# Mutational analysis of a nanobody designed against head completion protein gp16

The target is head completion protein gp16 from an unclassified Caudoviricetes phage.

Target sequence: MYEEFPDVITFQSYVEQSNGEGGKTYKWVDEFTAAAHVQPISQEEYYKAQQLQTPIGYNIYTPYDDRIDKKMRVIYRGKIVTFIGDPVDLSGLQEITRIKGKEDGAYVG

Starting nanobody, numbered sequentially: EVQLVESGGGLVQPGGSLRLSCAASGRTDNIDSLGWYRQAPGKGRELVAGIVVILGYPGYADSVKGRFTISRDNAKNTLYLQMNSLRPEDTAVYYCAFDILDLSSGDFPNEYYWGQGTLVTVSS

Backbone model:
Amino acid sequence: MYEEFPDVITFQSYVEQSNGEGGKTYKWVDEFTAAAHVQPISQEEYYKAQQLQTPIGYNIYTPYDDRIDKKMRVIYRGKIVTFIGDPVDLSGLQEITRIKGKEDGAYVG
Amino acid sequence: EVQLVESGGGLVQPGGSLRLSCAASGRTDNIDSLGWYRQAPGKGRELVAGIVVILGYPGYADSVKGRFTISRDNAKNTLYLQMNSLRPEDTAVYYCAFDILDLSSGDFPNEYYWGQGTLVTVSS
Repeated sequence: MYEEFPDVITFQSYVEQSNGEGGKTYKWVDEFTAAAHVQPISQEEYYKAQQLQTPIGYNIYTPYDDRIDKKMRVIYRGKIVTFIGDPVDLSGLQEITRIKGKEDGAYVG
Repeated sequence: EVQLVESGGGLVQPGGSLRLSCAASGRTDNIDSLGWYRQAPGKGRELVAGIVVILGYPGYADSVKGRFTISRDNAKNTLYLQMNSLRPEDTAVYYCAFDILDLSSGDFPNEYYWGQGTLVTVSS
């Protein structure tokens, strides 16, 4: 039950890109990686979510980092995970951030 | 449907010790975190010590590190705060709180439960 941070996640931001030709494009770019504990809700909850047409959920625990913003997204094991609400300083002691997220497709890079 | 009852507060001299207890009853599955908070007269409520369950080790506010120890007895469903080397500035109402994940909602929100508080007075 109790574990350190065995997973690795990448936080991405959606930023304007210059292509050198005067056009505007926007891309998700890597901001930083972090150690994390990524806990899916459960396989049973996954099937219930599919029947109710809701995305599957994750609780993500990672060392406190005030750069984390709900406008970012998380890449975890080739999956895109988007935030449900703001990240939370779980203890209030600036030790652990809890992120609630929903799976939002595969990440192709 | 979770009820928390604190006990162990009282009057103590500076340098003394107290041990607070928080007995939990009801549905305590899926606890995400649990901790002790305090509120001094005229101040806001602040976290004193907490346990993030997935980590398994406690965290402390700087003002109490080395003096206070939080611990949990899972068999008795009880949270403790051992307070040593007490100072007058530790005077406050102390509350326990449990942060419990609700899996019945599609957004799986966390619900916070609070006890009624127990008064600790540190006075010479």

All structures and binding changes described here are computed predictions, not measurements.

## G50L, I54L and L55F

The CDR2 mutations G50L, I54L and L55F are predicted to reduce affinity, and the starting design remains the current lead. In that design, binder G50 grazes target L93, I54 rests on target H37 and Y61, and L55 meets target F5 and I96. Added bulk at positions 50 and 55 may crowd this surface, but the variant has no reliable pose to confirm it.

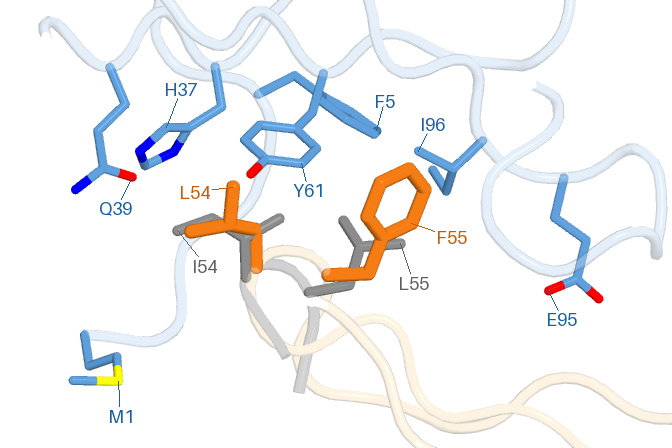
L55F and I54L, overlaid on the earlier pose near target F5, H37, Y61 and I96, with old side chains gray, new ones orange and target residues blue. Only one of the repeated predictions is pictured each time, with dashes for its possible hydrogen bonds; a bond that most other predictions lack is treated as absent in the text.

## D32N and P109D

Predicted binding for the D32N/P109D variant is far weaker than for the current lead, and its placement is uncertain. Binder D32, in CDR1, hydrogen-bonds to target Y61 and forms a salt bridge with target R98. Asparagine lacks the charge for that bridge, a plausible cause of the decline. However, replacing P109, which brushes target K100, could also disturb the shape of CDR3.

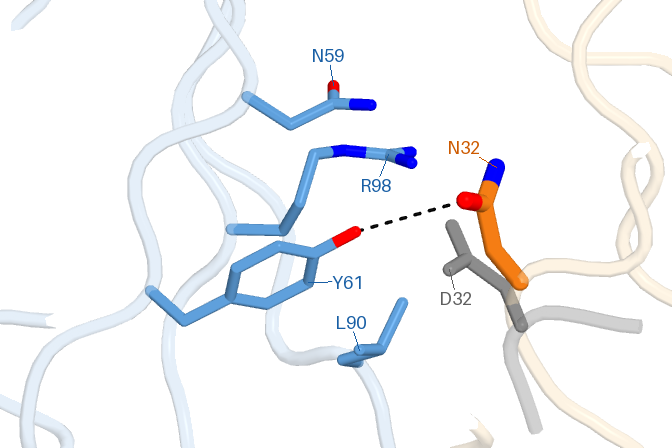
D32N with target N59, Y61, L90 and R98.

## S33R, I54V, D99E and D107E

Modelling suggests that, with S33R, I54V, D99E and D107E, the binder loses much of its affinity. No dependable complex emerges. Arginine puts a long, charged side chain where binder S33 touches target L90, and valine shortens position 54. The CDR3 mutations lengthen the acids that pair with target R98 and K102, respectively, so keeping their charge may not preserve their geometry.

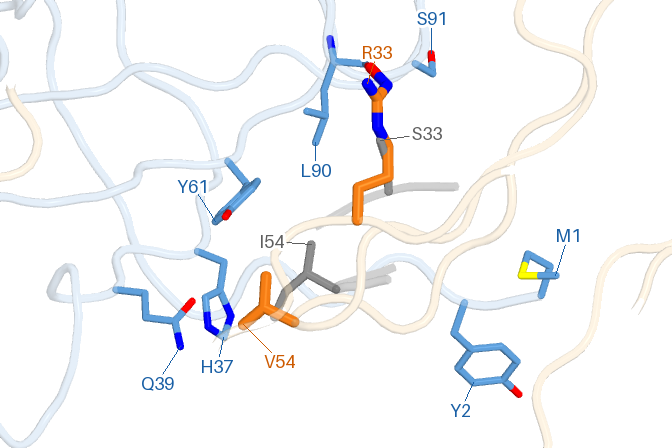
I54V and S33R with target H37, Y61, L90 and S91.

## I54M and F108W

The I54M/F108W variant is expected to bind about as tightly as the current lead, which is retained. Binder M54 keeps the contacts with target H37 and Y61 and also reaches Q39. In CDR3, W108 preserves the packing against target I41, G57 and I84 and the backbone hydrogen bond to K100, but loses packing against Y58 and K100. These gains and losses may roughly cancel.

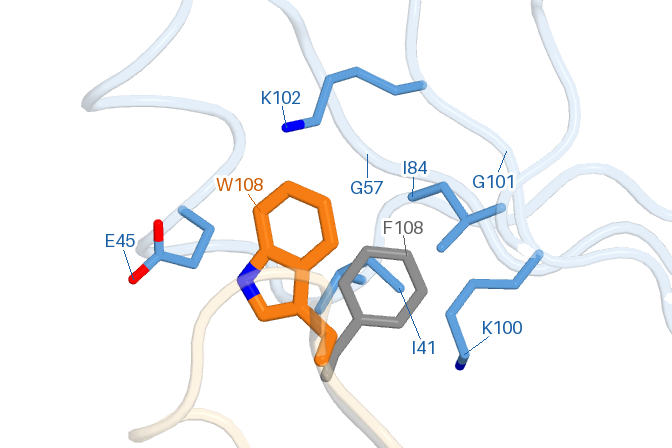
F108W with target I41, G57, I84 and K100.

## I54F, G56E, F108Q and N110L

Together, I54F, G56E, F108Q and N110L are predicted to be strongly affinity-reducing, leaving the pose unresolved. Glutamine removes the binder's aromatic ring from target I41 and I84, while leucine cannot reproduce the side-chain hydrogen bonding of N110 near target R98 and K100. Either loss could matter, as could the added bulk at position 54 or the new charge at 56, previously without a steady contact.

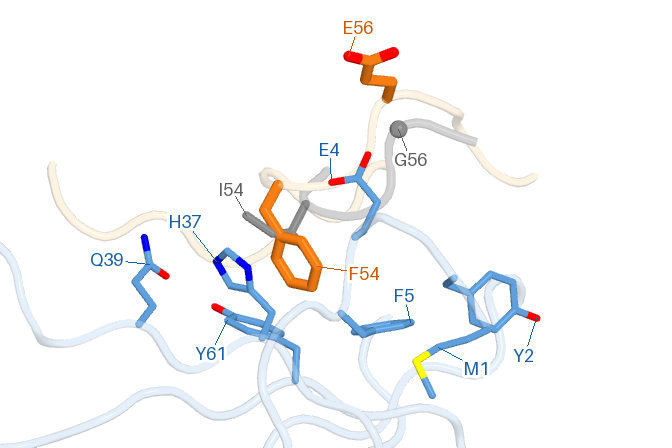
I54F and G56E with target E4, F5, H37 and Y61.

## V52I, Y57H and L101Q

Computed binding for the V52I/Y57H/L101Q variant is stronger, and it becomes the current lead. Binder I52 extends its packing from target L90 to I96, while H57, like the tyrosine, only skims target E4. Q101 hydrogen-bonds to target N59 and K100, polar residues that leucine hardly touched. The backbones of binder L103 and S105 also bond to target Q43, although L103 leaves target I41. Fuller packing and better polar pairing probably both contribute.

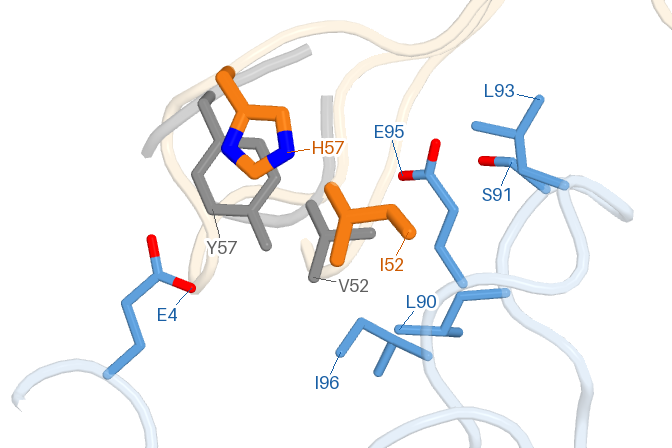
V52I and Y57H with target E4, L90 and I96.

## I54R and N110D

With I54R and N110D, the binder roughly retains its modelled affinity, and neither mutation is adopted. Binder R54 trades target H37 for Q39, stays against Y61 and hydrogen-bonds to the I41 backbone. D110 forms salt bridges with target R98 and K100. These attractive pairings may be offset by the loss of both CDR3 backbone bonds to target Q43 and the bond from binder Q101 to target K100.

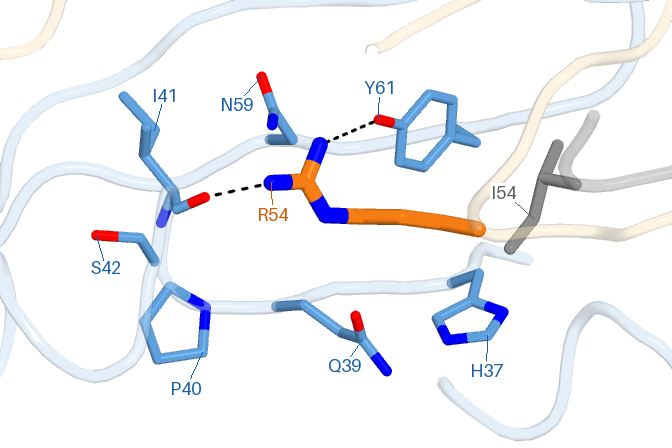
I54R with target H37, Q39, I41 and Y61.

## S33I, L55M and G106S

The S33I/L55M/G106S variant is predicted to bind less tightly than the current lead. Binder I33 gains packing against target S91, but M55 moves from target I96 to E4 and F5. S106 lacks the backbone bond that glycine made to target Y47, and CDR3 loses its bonds and packing at target Q43. Loosening of this loop may outweigh the new contacts.

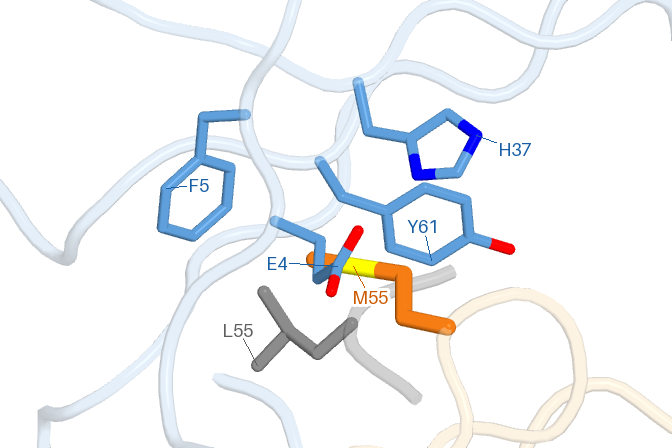
L55M with target E4, F5, H37 and Y61, the old binder overlaid on the new pose.

## D32R, S105L and G106N

The combination of D32R, S105L and G106N is predicted to be severely affinity-reducing, with no well-defined binding mode. Arginine reverses the binder's charge opposite target R98, which should replace attraction with repulsion. The other two mutations enlarge CDR3 residues whose backbones bond to target Q43 and Y47, so the cause cannot be assigned to one site.

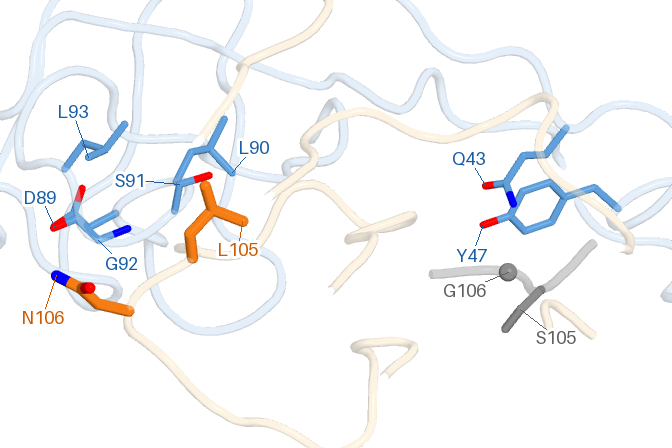
G106N and S105L, overlaid on the earlier pose, with target Q43, Y47, L90 and S91.

## Q101W and S104V

Binding of the Q101W/S104V variant appears much weaker in the prediction, which settles on no clear pose. Tryptophan replaces the binder amide that bonds to target N59 and K100 with a bulky ring, probably a poor match for this polar site. Binder S104 only grazes target Y46, so its contacts say little about the effect of valine.

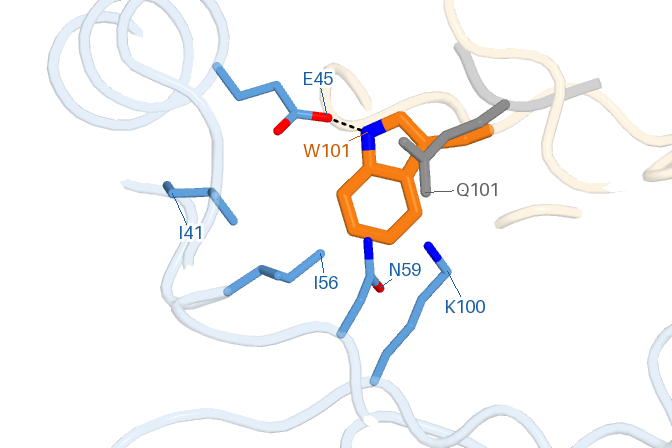
Q101W with target I41, N59 and K100.

## D32E and F108W

Modelling indicates that D32E and F108W bring a large gain in affinity, making this variant the current lead. Binder E32 keeps the hydrogen bond to target Y61 and the salt bridge with R98, while its longer chain adds packing against both and against L90. W108 retains most of the phenylalanine's contacts, exchanges target Q43 for K102 and hydrogen-bonds to target N59. The gain comes despite binder D99 losing its bridge to target R98.

F108W gave no net benefit alongside I54M, so the improvement may depend on E32 or on the mutations adopted since.

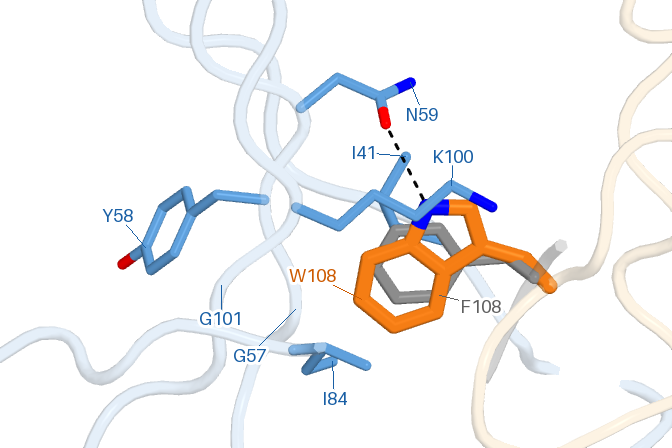
F108W with target I41, G57, Y58, N59, I84 and K100.

## E32F, S104T, S105I and D107G

The variant carrying E32F, S104T, S105I and D107G is expected to bind far less tightly than the current lead. It removes both binder acids that form salt bridges, with target R98 and K102, and adds branched side chains near target Y46 and Q43. The missing charges are a likely explanation, although the pose is too uncertain to inspect.

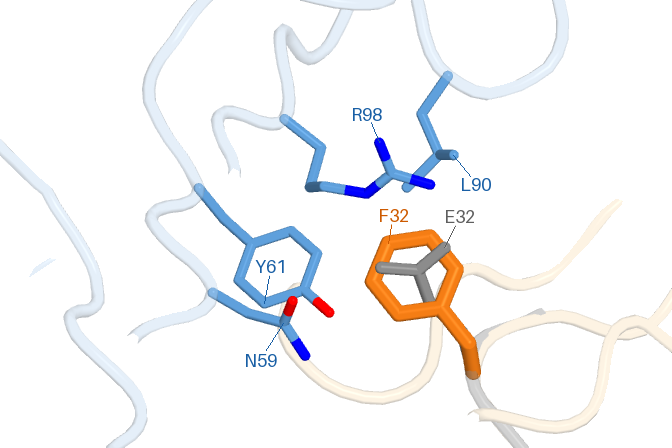
E32F, overlaid on the earlier pose, with target Y61, L90 and R98.

## S33K, I54V, P58T and G106P

As a set, S33K, I54V, P58T and G106P are predicted to be affinity-enhancing, and they enter the current lead. Binder K33 hydrogen-bonds to the backbone of target L90 and S91, where serine had no steady contact. P106 gives up glycine's backbone bond to target K102 but packs against Y46, and may stiffen CDR3. V54 keeps target H37 and Y61 while losing Q39, and T58 just reaches target E95.

No single mutation can be credited. The earlier decline in a variant containing I54V shows how accompanying changes can obscure a tolerated substitution.

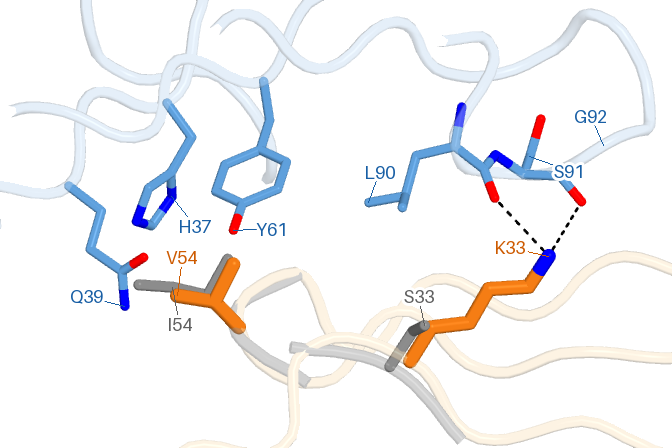
I54V and S33K with target H37, Y61, L90 and S91.

## T58I, G59K and L103V

Predicted binding for the T58I/G59K/L103V variant falls below that of the current lead. Binder K59 gains a salt bridge with target E95 and packing against L93, and V103 preserves the backbone bond to target Q43. However, I58 has no steady contact, binder K33 and I52 lose target S91, and framework L47 loses target G92. The new bridge may come at the expense of the fit around this target loop.

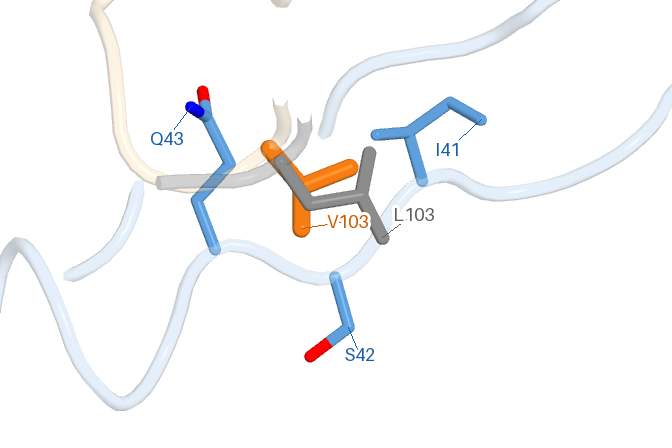
L103V with target I41, S42 and Q43.

## E32G, G59D, D102S and L103T

With E32G, G59D, D102S and L103T, the binder loses modelled affinity by a wide margin. Glycine forfeits the interactions with target Y61 and R98 almost entirely, and the restored bridge from binder D99 to R98 does not appear to compensate. Binder D59 bonds to target S91 but sits near the like-charged target E95. In CDR3, S102 makes no lasting contact and T103 loses the backbone bond to target Q43.

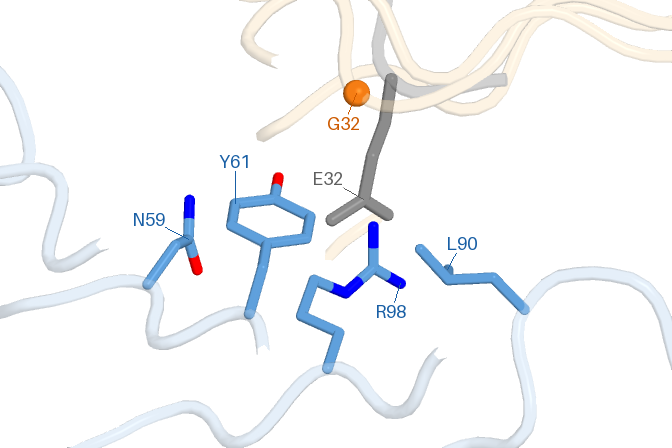
E32G with target N59, Y61, L90 and R98.

## D102S, L103Y and S104G

The D102S/L103Y/S104G variant is computed to bind less tightly than the current lead. All three new side chains or positions make only glancing contacts, with target I41 or E45. The backbone bonds from binder residues 103, 105 and 107 to target Q43 disappear, and P106 shifts from target Y46 to I41 and G57. This segment therefore seems to matter chiefly by positioning the CDR3 backbone.

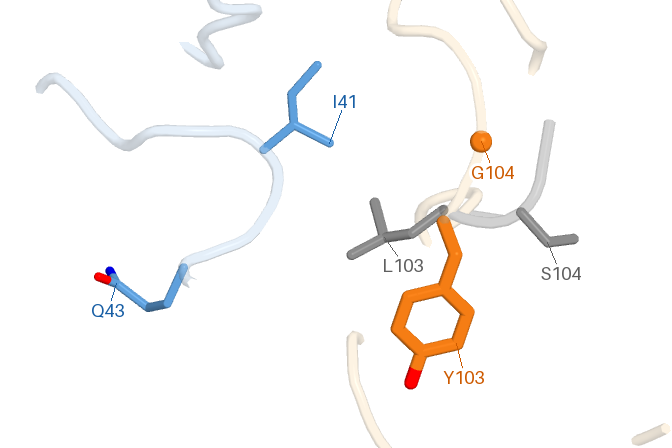
L103Y and S104G with target I41 and Q43.

## E32R and L103P

The pair E32R and L103P is predicted to be strongly affinity-reducing, and the current lead stands. Binder R32 abandons target Y61, L90 and R98 for the I41 backbone, consistent with repulsion from R98. Neighbouring K33 loses both bonds to the target backbone. P103, which has no amide hydrogen, rests on target S42 without the former bond to Q43.

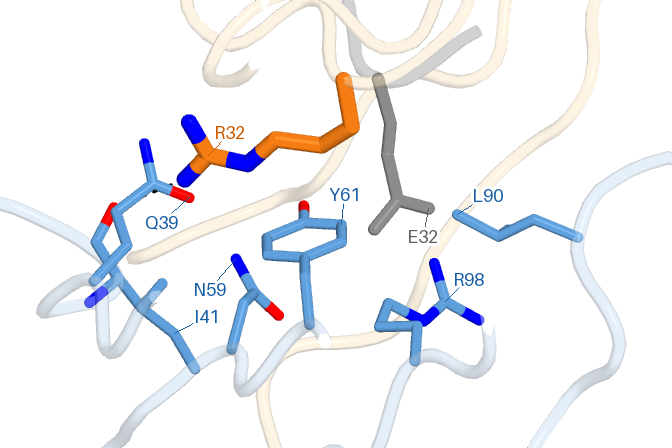
E32R with target Q39, I41, Y61 and R98.

## The final design and the preferences of gp16

The best design carries D32E, S33K, V52I, I54V, Y57H, P58T, L101Q, G106P and F108W. Its interface is confidently modelled, and its predicted binding is far stronger than that of the starting nanobody.

Final sequence: EVQLVESGGGLVQPGGSLRLSCAASGRTDNIEKLGWYRQAPGKGRELVAGIIVVLGHTGYADSVKGRFTISRDNAKNTLYLQMNSLRPEDTAVYYCAFDIQDLSSPDWPNEYYWGQGTLVTVSS

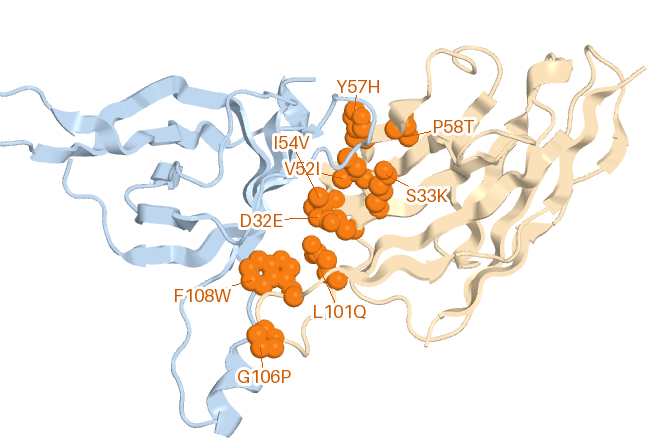
The final complex, with the target pale blue, the binder pale orange and side chains that differ from the start as orange spheres.

The predictions favor acidic partners for the target's basic residues, with binder E32 at target R98 and D107 at target K102. They also favor a large aromatic residue at binder position 108, against target I41, G57, Y58 and I84. Around these anchors, the binder's Q101 and N110 amides hydrogen-bond to target N59, R98 and K100, while K33 reaches the backbone of target L90 and S91.

In CDR2, aliphatic side chains at positions 52, 54 and 55 cover target F5, H37, Y61, L90 and I96, with position 54 accepting some variety, and H57 bonds to target E95. CDR3 fares best when its backbone stays bonded to target Q43, with binder P106 against target Y46.

Because mutations are tested in groups, the cautions remain inferences. The predictions weigh against removing or reversing the charge at binder position 32, replacing the aromatic ring at 108, placing a bulky ring at 101, or reshaping residues 102 to 105. A new salt bridge appears to offer little when existing backbone hydrogen bonds are lost with it.